User: The target is a putative LysR-like transcriptional regulator from Gammaproteobacteria, possibly just one domain of it.

Target sequence: MMKIEPSILPSLAWFALIVRAGSFSRAASEMGITRAALSQNLKSLEERLNTKLIYRTTRNMSLTEEGQRLYEVLVSALGQIDDALKDVGDTQLEPTGLLRINSSRVG

Starting binder, a 66-residue minibinder: SSKDKKIAAAARRLTTNLIEYLLLRYLENNGEAEDEKERREIERQIRYAEKNLEKAVKAYLKALKN

Predicted complex (target, then binder):
């Protein structure tokens, strides 16, 4: 059995939600998990990336420079995907990551 | 500057890898692969995209730190 690392995408999504909410408590409430669990997941992400993304003080949180720049890229990419899916909804699905799709059923 | 160009290139690569990964996941969950060979190819591409996504995130952050 080859070593399989879990996908990083859920952790990136959690990071983006923390930033959008502006607080761990609000983000955790929106996600339906404890603040402690959310904080632990962010810490694990930062360790995996060897990069601090969020500074926490006793009163506030703020983004590091790296955190702000990463957040901007994530938001941009998700926006491009959202736009692409709206276009698919108006027309036939257009494969961009696959070379061939049978269109008998479409979708 | 040269540093700014490196950061922009890394950001573009990260964006591309993220988009590719999410679209592959969409196709896996909502696509209609015609046969088992096509399904395995999609799964193979997803595993490759996952590795590339993490590499792209790390490369982008490294470019920012320099």
């Amino acid at each position: 059995m080859m070593k399989i690392e879990p996908s990083i995408l859920p952790s990136l999504a959690w990071f983006a939600l923390i930033v959008r909410a502006g607080s761990f408590s609000r983000a955790a409430s929106e996600m339906g998990i404890t603040r402690a669990a959310l904080s632990q997941n962010l810490k694990s992400l930062e360790e995996r990336l060897n990069t601090k993304l969020i500074y926490r003080t006793t009163r506030n949180m703020s983004l590091t420079e790296e955190g702000q720049r990463l957040y901007e890229v994530l938001v941009s990419a998700l926006g491009q995907i959202d736009d692409a899916l709206k276009d698919v909804g108006d027309t036939q699905l257009e494969p961009t990551g696959l070379l061939r799709i049978n269109s008998s059923r479409v979708g | 500057s040269s540093k700014d160009k490196k950061i922009a290139a890394a950001a573009r690569r990260l964006t591309t890898n993220l988009i590719e990964y999410l679209l592959l996941r969409y196709l896996e969950n909502n696509g209609e692969a015609e046969d088992e060979k096509e399904r395995r190819e999609i799964e193979r591409q997803i595993r490759y995209a996952e590795k590339n996504l993490e590499k792209a995130v790390k490369a982008y952050l490294k470019a920012l730190k320099n």

Where do they meet?

Reply: The binder's two helices cover a largely helical site. Helix 1 lies along the target's V73, L74, A77, I81 and L85, while helix 2 meets its I8, R48, L49, T51, E66 and R69. Every structure and binding effect here is computed rather than measured. Each design is compared with the template, the best binder so far.

User: The first design is E34→T + E38→D. These binder residues, in the loop and helix 2, have no lasting contact with the target. What happens?

Reply: The pair is computed to be neutral, so the template stays. T34 and D38 also remain clear of the target, which probably explains it, although the binder's Y26 picks up the target's L93.

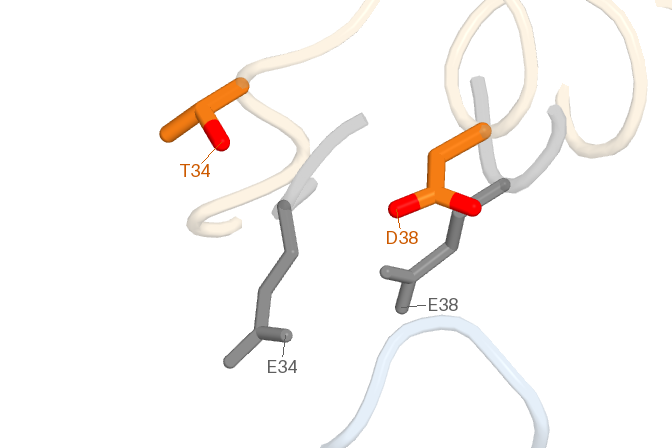
E34→T + E38→D, with the old binder overlaid on the new pose, in the close-up colours of gray for old side chains, orange for new and blue for target residues, none being near enough to draw here. Throughout, dashed lines are the polar contacts of just the one model drawn; a bond that most other predictions lack is treated as absent in the text.

User: What about A11→L + E50→Y + K58→D? A11 in helix 1 grazes the target's V73. In helix 2, E50 grazes its S7 and K58 rests against its L49.

Reply: This is computed to be strongly unfavorable and is dropped. The binder cannot be placed reliably, so new contacts are unknown. Aspartate may be a poor neighbour for the hydrophobic L49, but either bulkier swap could also be responsible.

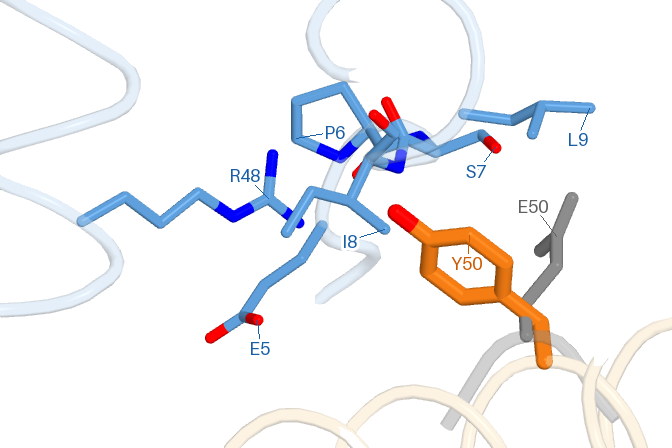
E50→Y, overlaid on the template's pose, near the target's S7, I8, L9 and R48.

User: And I7→V + E54→V? I7 in helix 1 just brushes the target's R69. E54 in helix 2 lies against the target's I8 and forms a salt bridge with R48, though it is near the like-charged E5.

Reply: Together they are computed to be very unfavorable, leaving the template unchanged. No trustworthy pose emerges. Valine cannot make glutamate's polar bonds, so I suspect position 54, though I7→V is not tested separately.

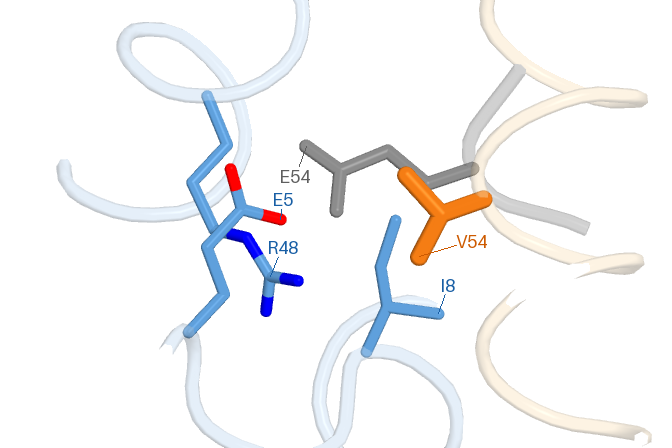
E54→V beside the target's E5, I8 and R48.

User: How does L14→V + Y26→W fare? In helix 1, L14 touches the target's V73 and Y26 its L85.

Reply: It is computed to be unfavorable and is not kept. V14 still reaches V73, but W26 loses L85. The binder's K58 also leaves L49, while its E50 gains a hydrogen bond to S7. Tryptophan may be too bulky to settle against L85.

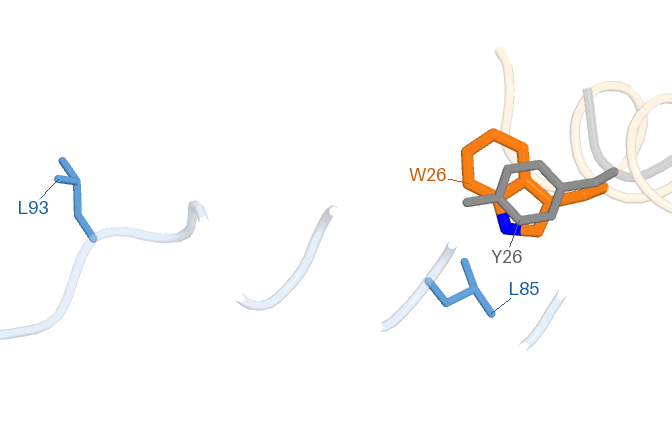
Y26→W with the target's L85 and L93.

User: Next is L24→F + E32→R + E34→M, in helix 1 and the loop. None of the old residues steadily touches the target.

Reply: No real change is computed, and the template stands. The new side chains stay off the target too, though the pose moves and the binder's Y21 loses its hydrogen bond to S7. These positions seem tolerant.

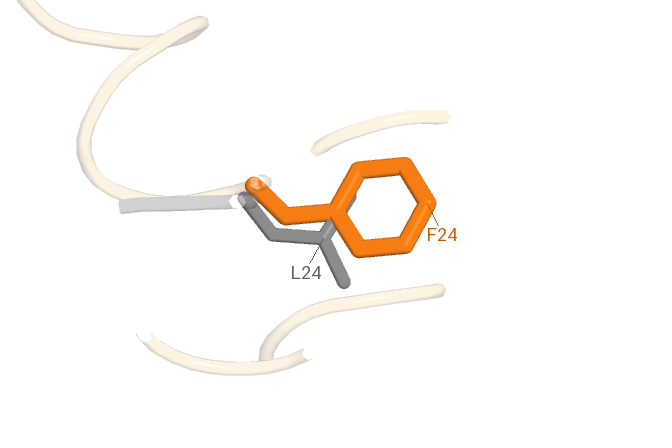
L24→F, with the old binder overlaid on the new pose and no target residue near enough to draw.

User: What of E38→R + I42→Y + E54→Y, all in helix 2? Only E54 has regular target partners, I8 and R48.

Reply: The set is computed to be unfavorable, so it is discarded. Its placement is too uncertain for contacts to be read. Replacing the one interface residue, E54, is the likeliest cause, but the other swaps may contribute.

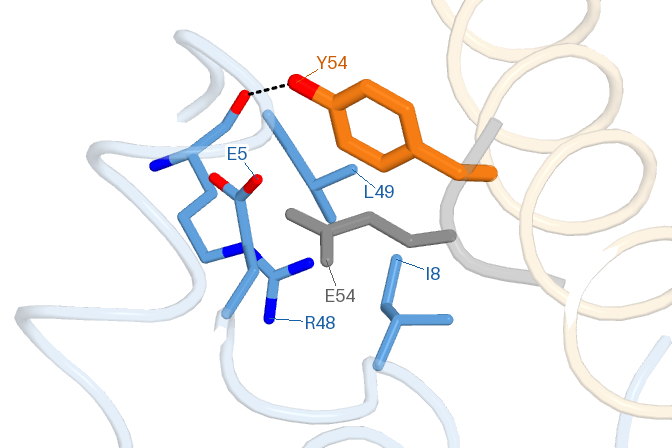
E54→Y among the target's E5, I8, R48 and L49.

User: Consider T15→K + N29→R + K62→R. T15 in helix 1 sits against the target's A77, while N29 and K62 have no steady partners.

Reply: This design is computed to be favorable and becomes the template. K15 lies along the target's S76, A77 and Q80 and hydrogen-bonds to S76, and the binder's E50 bonds to S7. Lysine's long stem and polar tip plausibly suit this partly polar patch. R29 and R62 stay off the target, though their share is not isolated.

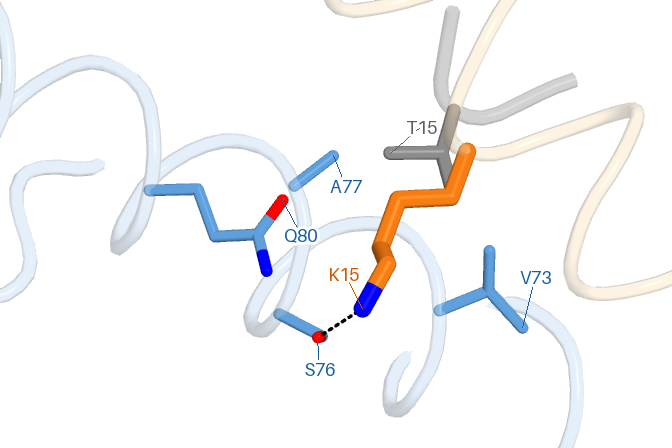
T15→K with the target's V73, S76, A77 and Q80.

User: Then D4→E + I19→V + Y26→H, all in helix 1? D4 has no stable contact, I19 meets the target's A77, Q80 and I81, and Y26 meets its L85.

Reply: These swaps are computed to be favorable, and all are carried forward. V19 and H26 keep the same partners, E4 has none at this stage, and the binder's E50 loses its bond to S7. The contacts do not explain the gain.

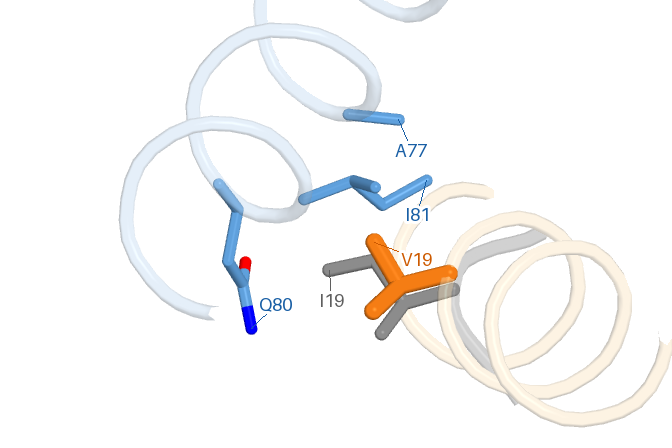
I19→V against the target's A77, Q80 and I81.

User: What does K15→R + E50→M do? In this template, K15 lies over the target's A77 and hydrogen-bonds to both S76 and Q80. E50 touches its S7.

Reply: The effect is computed to be unfavorable, so neither is adopted. R15 covers the same patch and bonds to Q80, but no longer to S76. M50 still touches S7, yet has no polar tip for the hydroxyl. Either difference could matter.

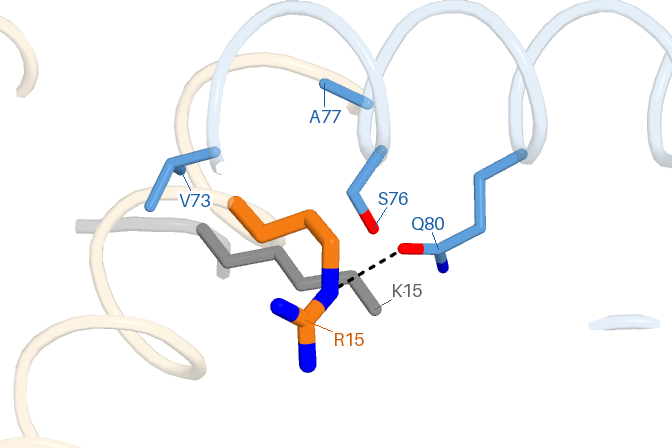
K15→R with the target's V73, S76, A77 and Q80.

User: And L18→F + E54→R + V57→E? L18 in helix 1 contacts the target's L74 and A77. In helix 2, E54 pairs with its R48 and V57 touches its L49.

Reply: The combination is computed to be highly unfavorable, and the template holds. The binder shifts, with F18 now also reaching the target's P10, L12, A13 and L78. R54 faces the like-charged R48, while E57 takes over the salt bridge and trades L49 for L12. The binder's L53 leaves I8 and L9. Repulsion and a ring that displaces the binder may outweigh the added contacts.

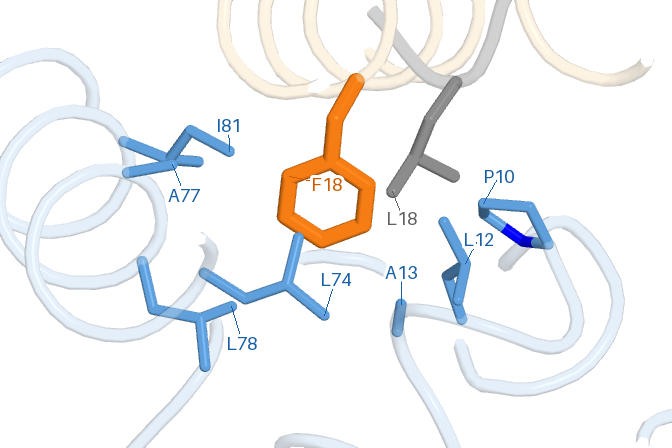
L18→F among the target's P10, L12, A13, L74, A77 and L78.

User: How about V57→L + L64→I in helix 2? V57 touches the target's L49, and L64 its E66 and R69.

Reply: This pair is computed to be favorable, giving a new template. L57 reaches the target's L12 and L70 as well as L49, and I64 adds E65. The binder's E50 regains its bond to S7, while its L53 leaves L9. The longer leucine probably fills the hydrophobic cluster better, though both swaps may help.

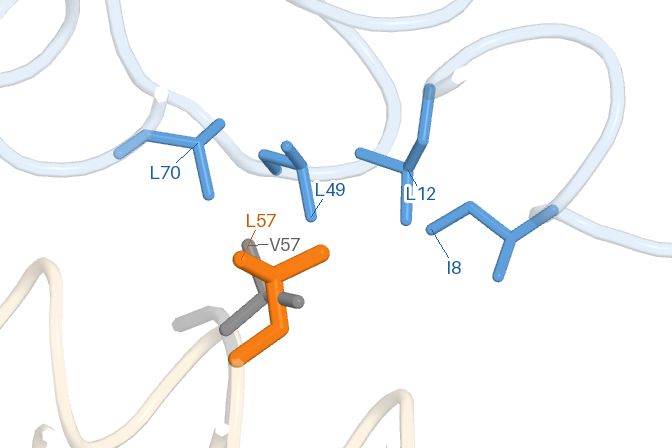
V57→L among the target's I8, L12, L49 and L70.

User: What follows from K58→E + I64→K? K58 rests on the target's L49, and I64 on its E65, E66 and R69.

Reply: They are computed to be sharply unfavorable and are set aside. No dependable pose is found. An acid beside L49 is again suspect, and K64, despite the nearby glutamates, might repel R69 or fit less snugly than isoleucine.

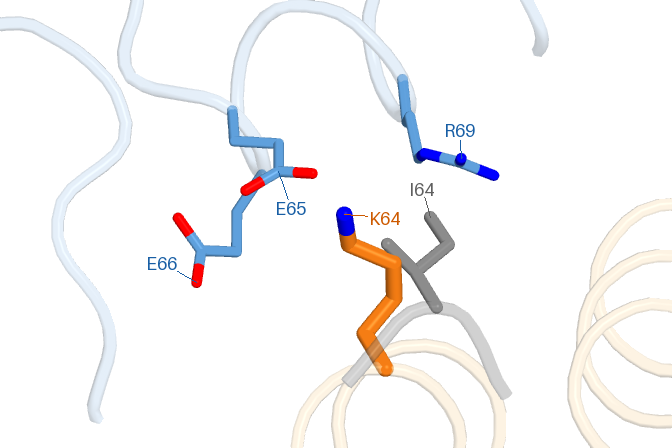
I64→K beside the target's E65, E66 and R69.

User: Take L18→M + E54→D + K58→P. L18 contacts the target's L74 and A77, E54 its I8 and R48, and K58 its L49.

Reply: A large unfavorable effect is computed, so the template is retained. In a shifted pose, M18 adds V73, D54 bonds to the I8 backbone but loses R48, and P58 hardly reaches L49. The binder's Y21 and E50 both lose their bonds to S7. Proline may distort helix 2, and aspartate may be too short to replace glutamate.

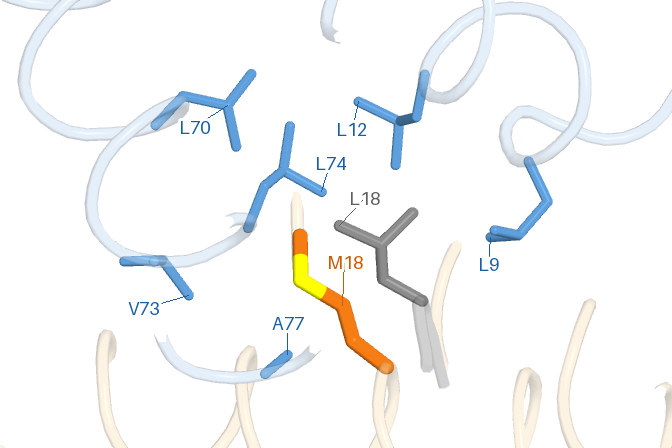
L18→M with the target's L9, L12, L70, V73, L74 and A77.

User: What about L53→A + K58→F? L53 in helix 2 leans on the target's I8, and K58 on its L49.

Reply: The result is computed to be favorable, and this becomes the template. The binder moves, placing A53 and E50 against the target's L9, while F58 covers L49. E54 now hydrogen-bonds to S7 and the I8 backbone. Helix 1 gives up some contacts: L18 with L74, Y21 with S7 and L22 with L9. Alanine may let helix 2 sit closer, and phenylalanine should suit a leucine neighbour, but their effects cannot be separated.

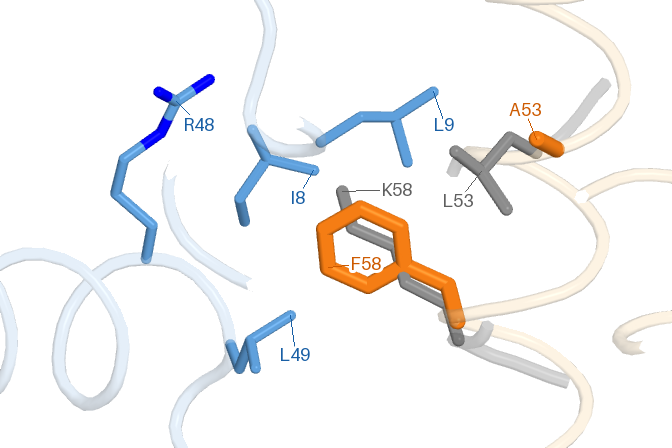
L53→A + K58→F with the target's I8, L9, R48 and L49.

User: And V19→A + E50→D? V19 meets the target's A77, Q80 and I81. E50 touches its L9 and hydrogen-bonds to S7.

Reply: Shortening both is computed to be unfavorable, so V19 and E50 stay. A19 retains only Q80. D50 still bonds to S7, but the binder's K15 loses its bond to Q80, and E54 its bonds to S7 and I8. The shorter side chains probably leave gaps that loosen the fit.

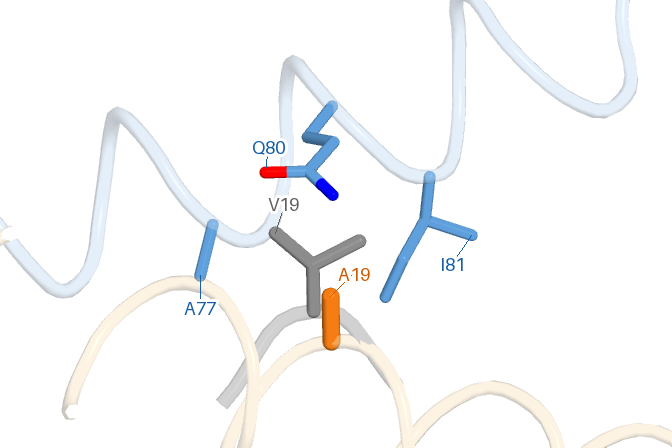
V19→A with the target's A77, Q80 and I81.

User: How does E4→Q + K15→V + Y60→D do? E4 now forms a salt bridge with the target's R69, and K15 bonds to its S76 and Q80. Y60 in helix 2 lies against R69 and V73 and bonds to the R69 backbone.

Reply: This design is computed to be markedly unfavorable and is not taken up. Its position on the target is unresolved. Each swap removes a group that made polar bonds, and Y60's ring goes too, so the losses may add up.

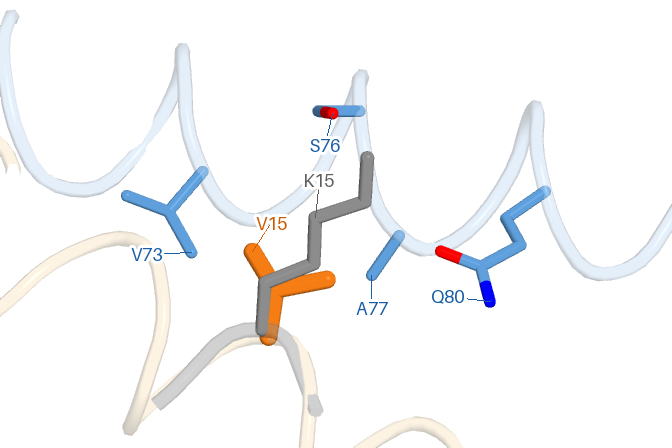
K15→V, overlaid on the template's pose, near the target's V73, S76, A77 and Q80.

User: Which design is best overall?

Reply: The template carrying D4→E + T15→K + I19→V + Y26→H + N29→R + L53→A + V57→L + K58→F + K62→R + L64→I. It is computed to be far more favorable than the start, with a confidently predicted interface.

Final sequence: SSKEKKIAAAARRLKTNLVEYLLLRHLERNGEAEDEKERREIERQIRYAEKNAEKALFAYLRAIKN

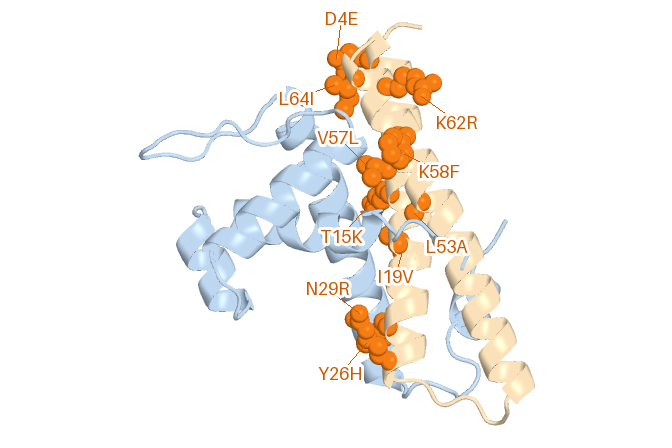
The final complex, with the target pale blue, the binder pale orange and side chains that differ from the start as orange spheres.

User: So what does this target want from a binder?

Reply: The predictions favor a hydrophobic centre with polar anchors around it, though swaps came in groups, so individual preferences are inferred. On the binder's helix 1, they favor medium aliphatic residues at 14, 18, 19 and 22 against the target's V73, A77 and I81, with Y21 on L9 and histidine at 26 on L85. Lysine at 15 reaches S76 and Q80, and glutamate at 4 pairs with R69.

On helix 2, they favor glutamates at 50 and 54 near the target's S7 and I8, with a small residue at 53. The binder's L57, F58 and L61 surround the target's L49, Y60 and I64 flank its R69, and K65 bonds to its T51 and N50 backbone.

The predictions argue against replacing E50 or E54, acids at 57, 58 or 60, proline at 58, lysine at 64, large rings at 18 or 26, and alanine at 19. Swaps at 24, 32, 34 and 38, away from the site, appear to offer little.